The starting design is a 121-residue nanobody, modelled against a HIT domain-containing protein from an unclassified Frankia.

Target sequence: MRRYAGSVAFTPLNPATRGHTLVVPNRHHEGIWDVDRSTWQGLMGVVHLVAGKLRQELRPDGINIIQSTGEAATQTMFHLHVHLVPRYAGDAMGPIWPTREVHRASP

Starting nanobody: QVQLVETGGGSVQAGDSLTLSCAASERIISTYNLGWYRQVPGKEREPVAALRIEIDLTNYADSVEGRFTISRDNAKNTMYLRMSSLKPEDTAVYYCAAWTPTKDVNDPDYWGQGTQVTVSS

Predicted starting complex, target first:
Amino acid sequence: MRRYAGSVAFTPLNPATRGHTLVVPNRHHEGIWDVDRSTWQGLMGVVHLVAGKLRQELRPDGINIIQSTGEAATQTMFHLHVHLVPRYAGDAMGPIWPTREVHRASP
Amino acid sequence: QVQLVETGGGSVQAGDSLTLSCAASERIISTYNLGWYRQVPGKEREPVAALRIEIDLTNYADSVEGRFTISRDNAKNTMYLRMSSLKPEDTAVYYCAAWTPTKDVNDPDYWGQGTQVTVSS
Repeated sequence: MRRYAGSVAFTPLNPATRGHTLVVPNRHHEGIWDVDRSTWQGLMGVVHLVAGKLRQELRPDGINIIQSTGEAATQTMFHLHVHLVPRYAGDAMGPIWPTREVHRASP
Repeated sequence: QVQLVETGGGSVQAGDSLTLSCAASERIISTYNLGWYRQVPGKEREPVAALRIEIDLTNYADSVEGRFTISRDNAKNTMYLRMSSLKPEDTAVYYCAAWTPTKDVNDPDYWGQGTQVTVSS
């Protein structure tokens, strides 16, 4: 686990890809609706820093930055957290958007 | 010199509940990250539950989410794993572990000796 100003970073129990990292603010917030702007800004600064470290250490082909709030967004841990998910061509995670023949949203 | 000792393992039927205990020889339950792991013969030891002490966060492996609960009692210097709705695939040796905040779930500082849990269909 790594400490940052106001946040910690650690490995989830079931990583989606090699290097999957959670960044979590030290103070408890359930999700994005409950966090103040200053805490959110600090959290995003740490996310950006950690993304840079993951790129240097693992050289992934891409990265997804994912925050999910609420059960409908598949939240199962009710402490605000941000996933940094390094991506590799052909990895098991697959697309994050539904497959559509006419249009696909970009992350 | 930290020692962790698991108790509460045994044989049960599918659908039963079982609670494992892990007593620590020093006051670490309130200051260390805590975890439960399991190992099936021929496979690697895997984490099933963790408590991240600095943010008081519990989290679980997908295979046990909703069925297992990690908890602690600071006064007794003991952590627990309550396992409900047990399945035959939960059969394994269960280990408690602890790590300082500078480590991660894959590199605990201290391990217990393990306790067998066997779930019959």

Numbering is sequential along each chain, without an antibody scheme. All structures and binding outcomes here are computed, not measured.

The binder's CDR2 lies across target strands and neighboring loops, including F10, V24 and M77. CDR3 meets target M1 and the stretch from F10 to L13, while framework residues P47 and D62 reach target L13 and N14. Each variant is compared with the reference, the best design so far, initially this one.

## Variant 1: positions 58 and 99

T to S at position 58 and W to L at position 99 rank far worse. Binder T58 in CDR2 only grazes target M77, and W99 in CDR3 has no lasting target contact, yet the variant cannot be placed with confidence. The contacts do not explain this.

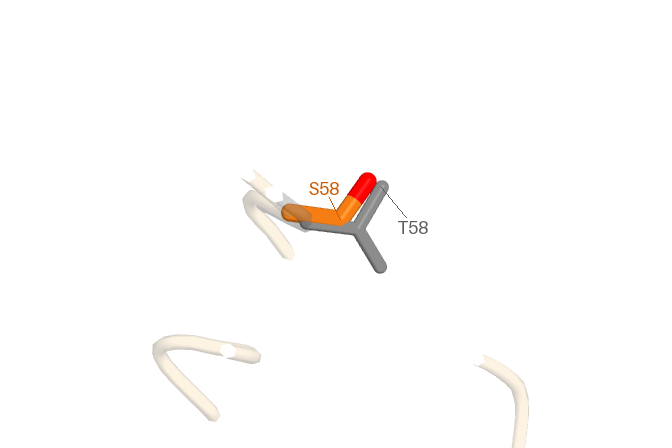
T to S at position 58, with old side chains gray, new ones orange and target residues blue in the close-ups, though none is near enough to appear here. Dashes in these pictures mark polar contacts in a single prediction; the text follows the consensus of the predictions, so the two can differ.

## Variant 2: positions 54 and 103

E to D at position 54 with K to L at position 103 is predicted to impair binding severely. No reliable pose emerges. Binder E54 touches target M1 and forms a salt bridge with R3, which the shorter aspartate may struggle to reach. Binder K103 bonds to target M1 through its backbone, so its replacement is harder to interpret.

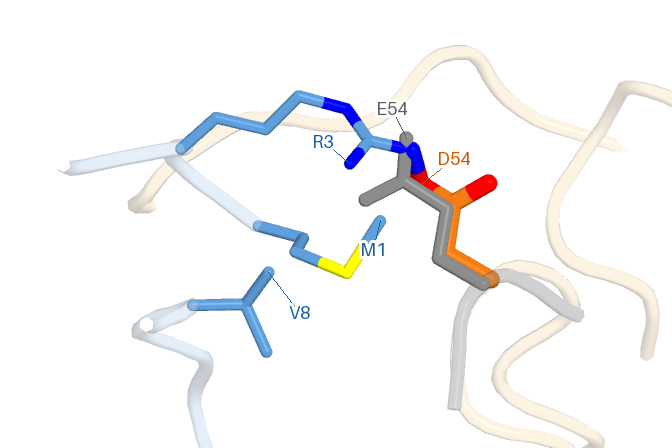
E to D at position 54, near target M1, R3 and V8.

## Variant 3: positions 57 and 106

L to S at position 57 and N to R at position 106 rank much lower. Binder L57 rests against target F10, M77 and H79, whereas N106 has no stable partner. Serine offers little nonpolar surface, a plausible reason why the pose becomes uncertain.

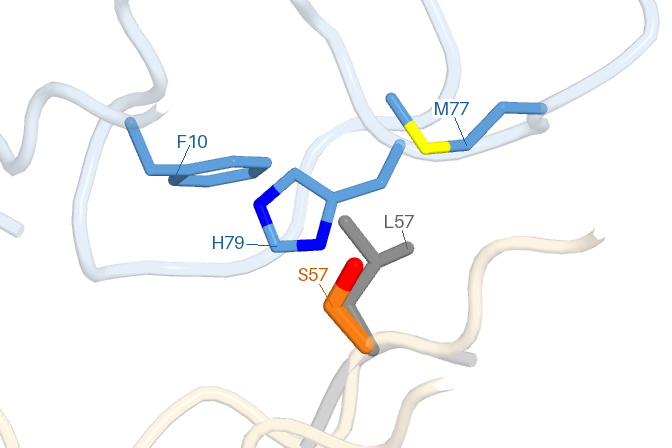
L to S at position 57, laid onto the reference pose by target F10, M77 and H79.

## Variant 4: positions 52 and 104

R to S at position 52 with D to L at position 104 is expected to reduce affinity sharply. Both original residues touch target F10 and hydrogen-bond to T11. Serine lacks arginine's reach and leucine's side chain cannot hydrogen-bond, so either could account for the unresolved placement.

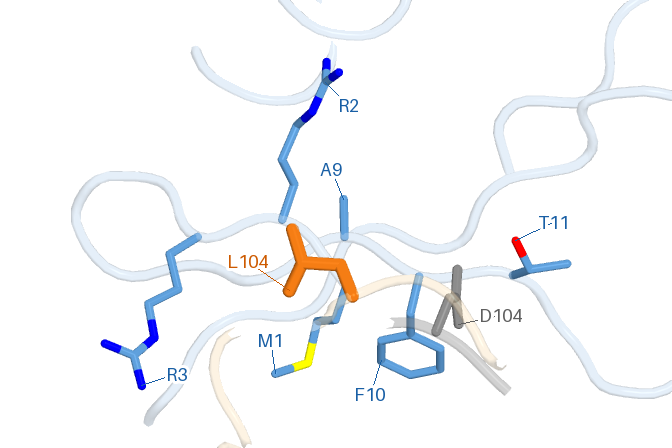
D to L at position 104, overlaid on the reference pose near target M1, F10 and T11.

## Variant 5: positions 55 and 102

I to A at position 55 and T to S at position 102 are predicted to destabilize the complex greatly, leaving no dependable pose. Binder I55 nestles against target V8, V24 and N26, while T102 merely brushes target M1. Lost hydrophobic bulk at 55 is the likelier cause.

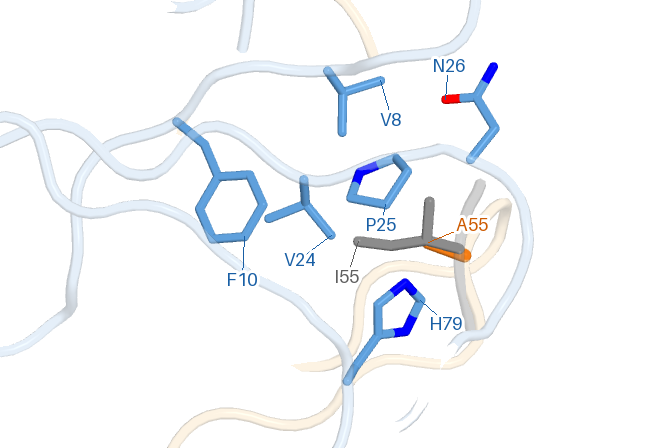
I to A at position 55, laid onto the reference pose by target V8, V24 and N26.

## Variant 6: positions 57 and 58

With L to R at position 57 and T to E at position 58, the design ranks far lower. Two charges enter CDR2 beside target M77, and the model finds no convincing arrangement. Arginine probably suits the largely nonpolar surroundings of binder L57 poorly.

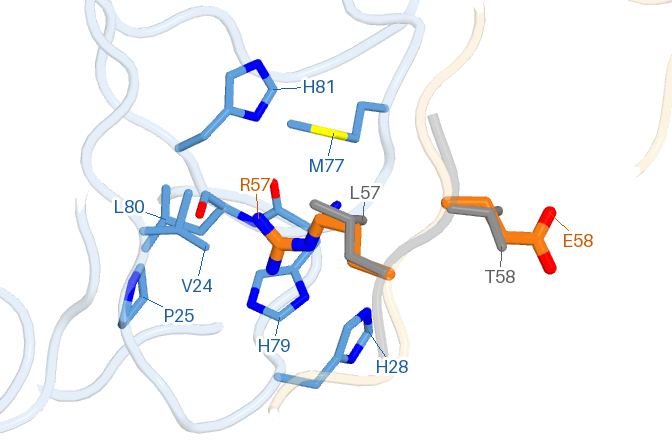
L to R at position 57 and T to E at position 58, overlaid on the reference pose near target V24, M77 and H79.

## Variant 7: positions 52 and 54

R to K at position 52 plus E to A at position 54 ranks much worse. Lysine keeps the charge but may not reproduce arginine's bond to the target T11 backbone. Alanine cannot form the salt bridge with target R3. The pose is too uncertain to separate these effects.

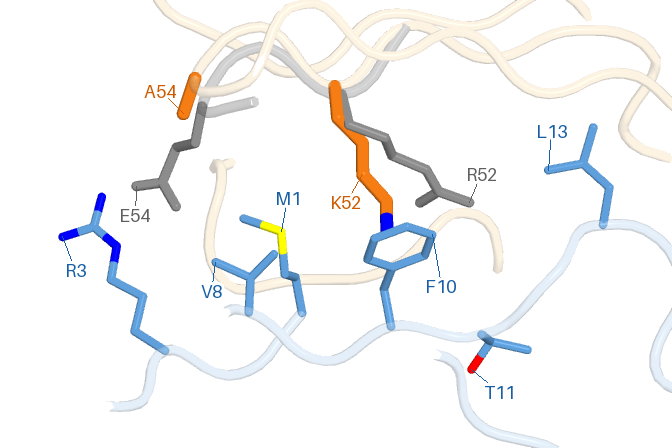
R to K at position 52 and E to A at position 54, laid onto the reference pose by target R3, F10 and T11.

## Variant 8: positions 101 and 104

P to T at position 101 and D to S at position 104 rank lower. Binder P101 only skims target M1 and R3, whereas T101 lies against M1 and makes a backbone hydrogen bond with it. Binder S104, however, keeps none of aspartate's contacts with target F10 and T11, a loss that seems to outweigh the gain.

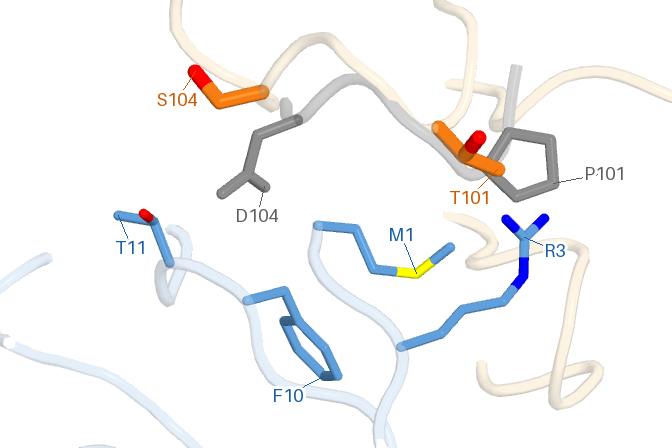
P to T at position 101 and D to S at position 104, near target M1, R3, F10 and T11.

## Variant 9: positions 54 and 102

A large drop in affinity is expected from E to S at position 54 with T to A at position 102. No trustworthy pose remains. Binder T102 contributes little contact, so suspicion falls on serine, which is too short and lacks the charge to pair with target R3.

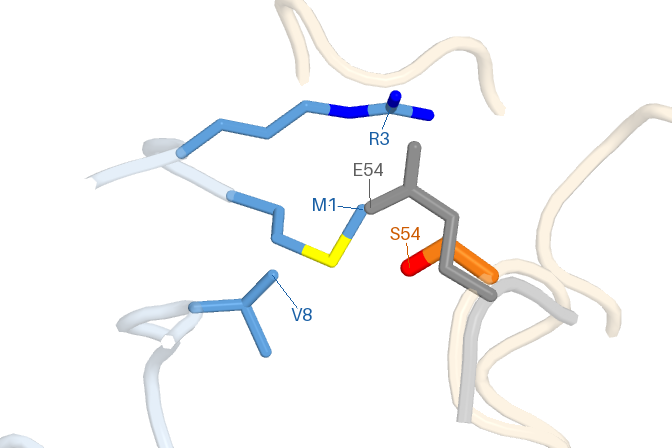
E to S at position 54, beside target M1, R3 and V8.

## Variant 10: positions 103 and 104

K to R at position 103 with D to S at position 104 is predicted to impair binding. Binder R103 preserves the backbone bond to target M1, and P101 moves against M1 too. S104 again loses hold of target F10 and T11. Seeing this with different partner mutations suggests that the aspartate matters.

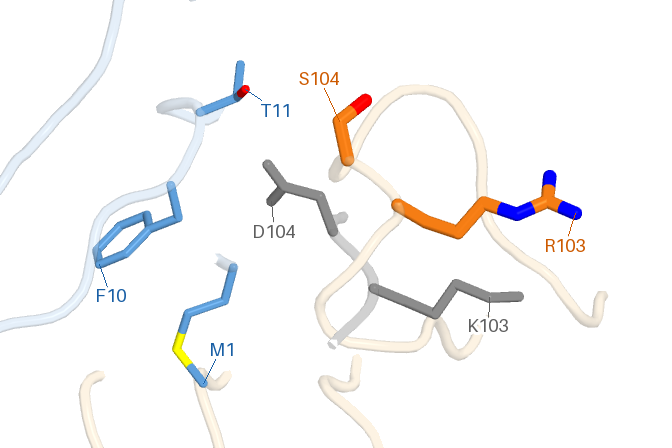
K to R at position 103 and D to S at position 104, near target M1, F10 and T11.

## Variant 11: positions 54 and 57

E to D at position 54 and L to Q at position 57 rank far worse, with no credible placement. One mutation shortens the acid facing target R3, and the other puts a polar amide against target F10 and M77. Either could loosen CDR2.

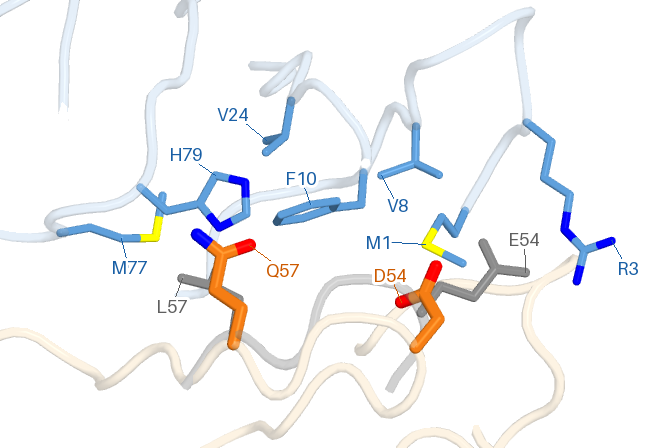
E to D at position 54 and L to Q at position 57, overlaid on the reference pose near target R3, F10 and M77.

## Variant 12: positions 52 and 106

R to Y at position 52 with N to H at position 106 is predicted to improve binding. Binder Y52 gives up the bond to target T11 but still meets F10, a natural partner for an aromatic ring. Unlike the asparagine, H106 engages the target, touching T11, L13 and P15 and hydrogen-bonding to the L13 backbone.

Binder N59 also gains contact with target L13 and M77, while D104 fits less closely against target T11 but keeps a hydrogen bond. Neither mutation can be credited alone, and both carry forward into the new reference.

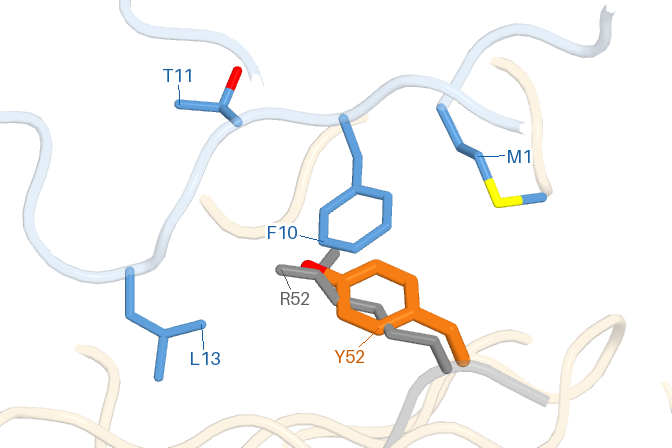
R to Y at position 52, beside target F10, T11 and L13.

## Variant 13: positions 55 and 104

I to D at position 55 and D to Y at position 104 rank much lower than this reference, and the pose becomes unreliable. A charge now faces target V8 and V24, while a bulky ring replaces the acid bonded to target T11. Both look like chemical mismatches.

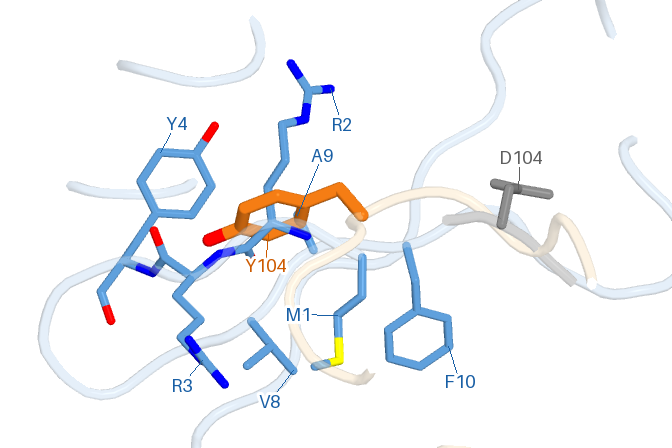
D to Y at position 104, laid onto the reference pose by target M1, R3 and F10.

## Variant 14: positions 59 and 106

N to H at position 59 and H to R at position 106 rank higher. Binder H59 keeps contact with target L13, trades M77 for P12, and hydrogen-bonds to the L13 backbone. Binder R106 touches target P15 and bonds to the backbones of both P12 and L13. Arginine's reach and multiple donors plausibly suit this loop's carbonyls.

Binder D62 also settles against target N14, although P101 loses a backbone bond to target M1. The pair becomes part of the reference. R106 also appears in variant 3, so it evidently does not guarantee a gain.

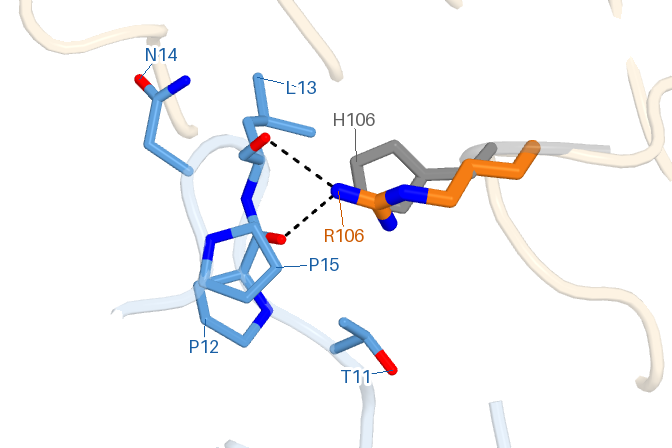
H to R at position 106, along the target loop from T11 to P15.

## Variant 15: positions 52 and 105

Y to S at position 52 with V to I at position 105 is predicted to destabilize the complex severely. No clear pose survives. Serine removes the ring that meets target F10, and isoleucine may crowd target L13, which binder V105 already touches.

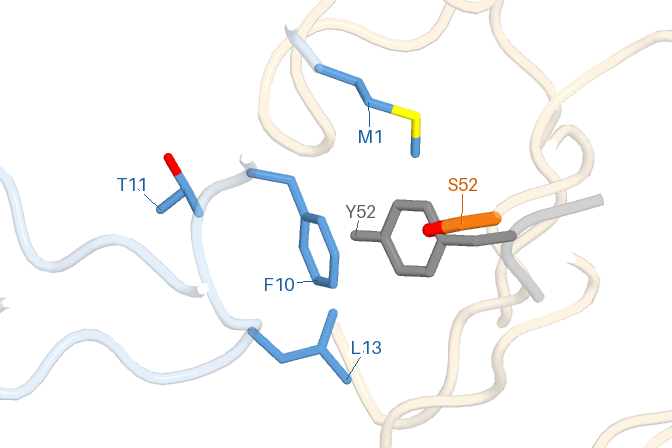
Y to S at position 52, near target F10, T11 and L13.

## Variant 16: positions 59 and 101

H to N at position 59 and P to A at position 101 rank worse. Binder N59 retains the contact and hydrogen bond with target L13 but misses P12. A101, like the proline, hardly reaches target M1 and R3.

Binder V105 and R106 lose their contacts with target L13 and P15, respectively. Binder L57 gains target V24 and binder E65 bonds to target T76, but these apparently do not offset the looser grip on the loop.

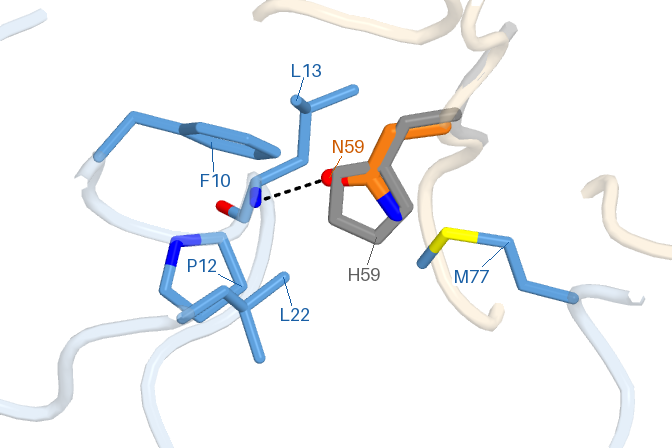
H to N at position 59, near target P12, L13 and M77.

## Variant 17: positions 52 and 54

Y to R at position 52 with E to D at position 54 is expected to reduce affinity greatly, and the placement is in doubt. Arginine supports a pose in the starting design, so the shortened acid facing target R3 is the stronger suspect, though it is never tested alone.

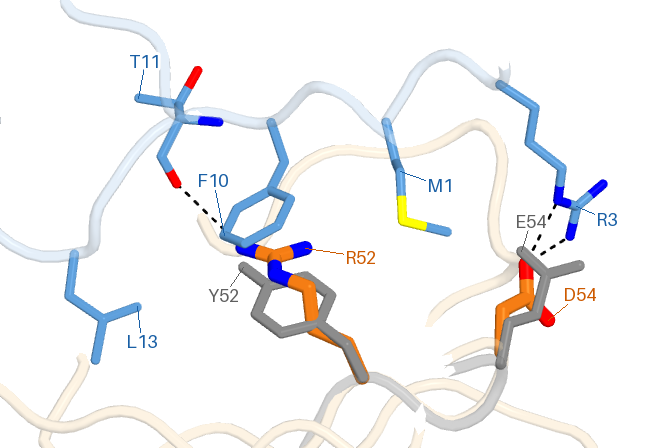
Y to R at position 52 and E to D at position 54, near target R3, F10 and T11.

## What the target asks of a binder

Variant 14 is the best overall, differing from the start by Y52, H59 and R106. It ranks better than the starting design, and its predicted interface is moderately confident.

Final nanobody: QVQLVETGGGSVQAGDSLTLSCAASERIISTYNLGWYRQVPGKEREPVAALYIEIDLTHYADSVEGRFTISRDNAKNTMYLRMSSLKPEDTAVYYCAAWTPTKDVRDPDYWGQGTQVTVSS

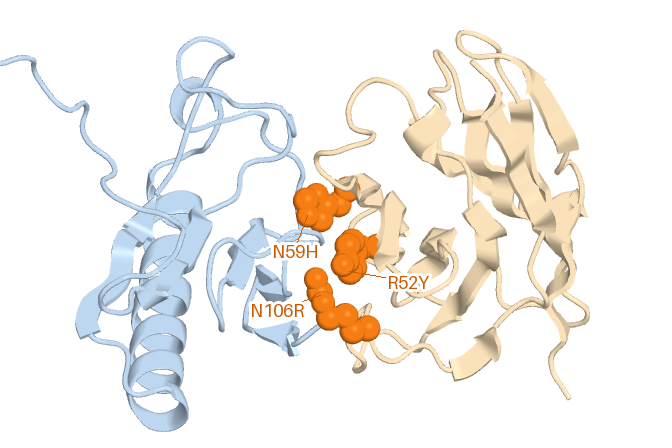
The final complex, with the target pale blue, the binder pale orange and the changed side chains as orange spheres.

Because every mutation comes paired with another, preferences at single positions are inferences. In CDR2, the predictions favor a large side chain at 52, notably tyrosine, against target F10, and glutamate at 54 to reach target R3. They favor hydrophobic I55 against target V8 and V24, and L57 against target F10, M77 and H79.

Along the target loop from T11 to P15, they favor binder side chains that hydrogen-bond: D104 to T11, and H59 and R106 to the loop's backbone. Binder P47, V105 and D62 add contacts with target L13 and N14, and binder K103 holds target M1 through its backbone.

The predictions argue against serine at 52, a shorter or neutral residue at 54, small, polar or charged replacements at 55 and 57, and giving up the aspartate at 104.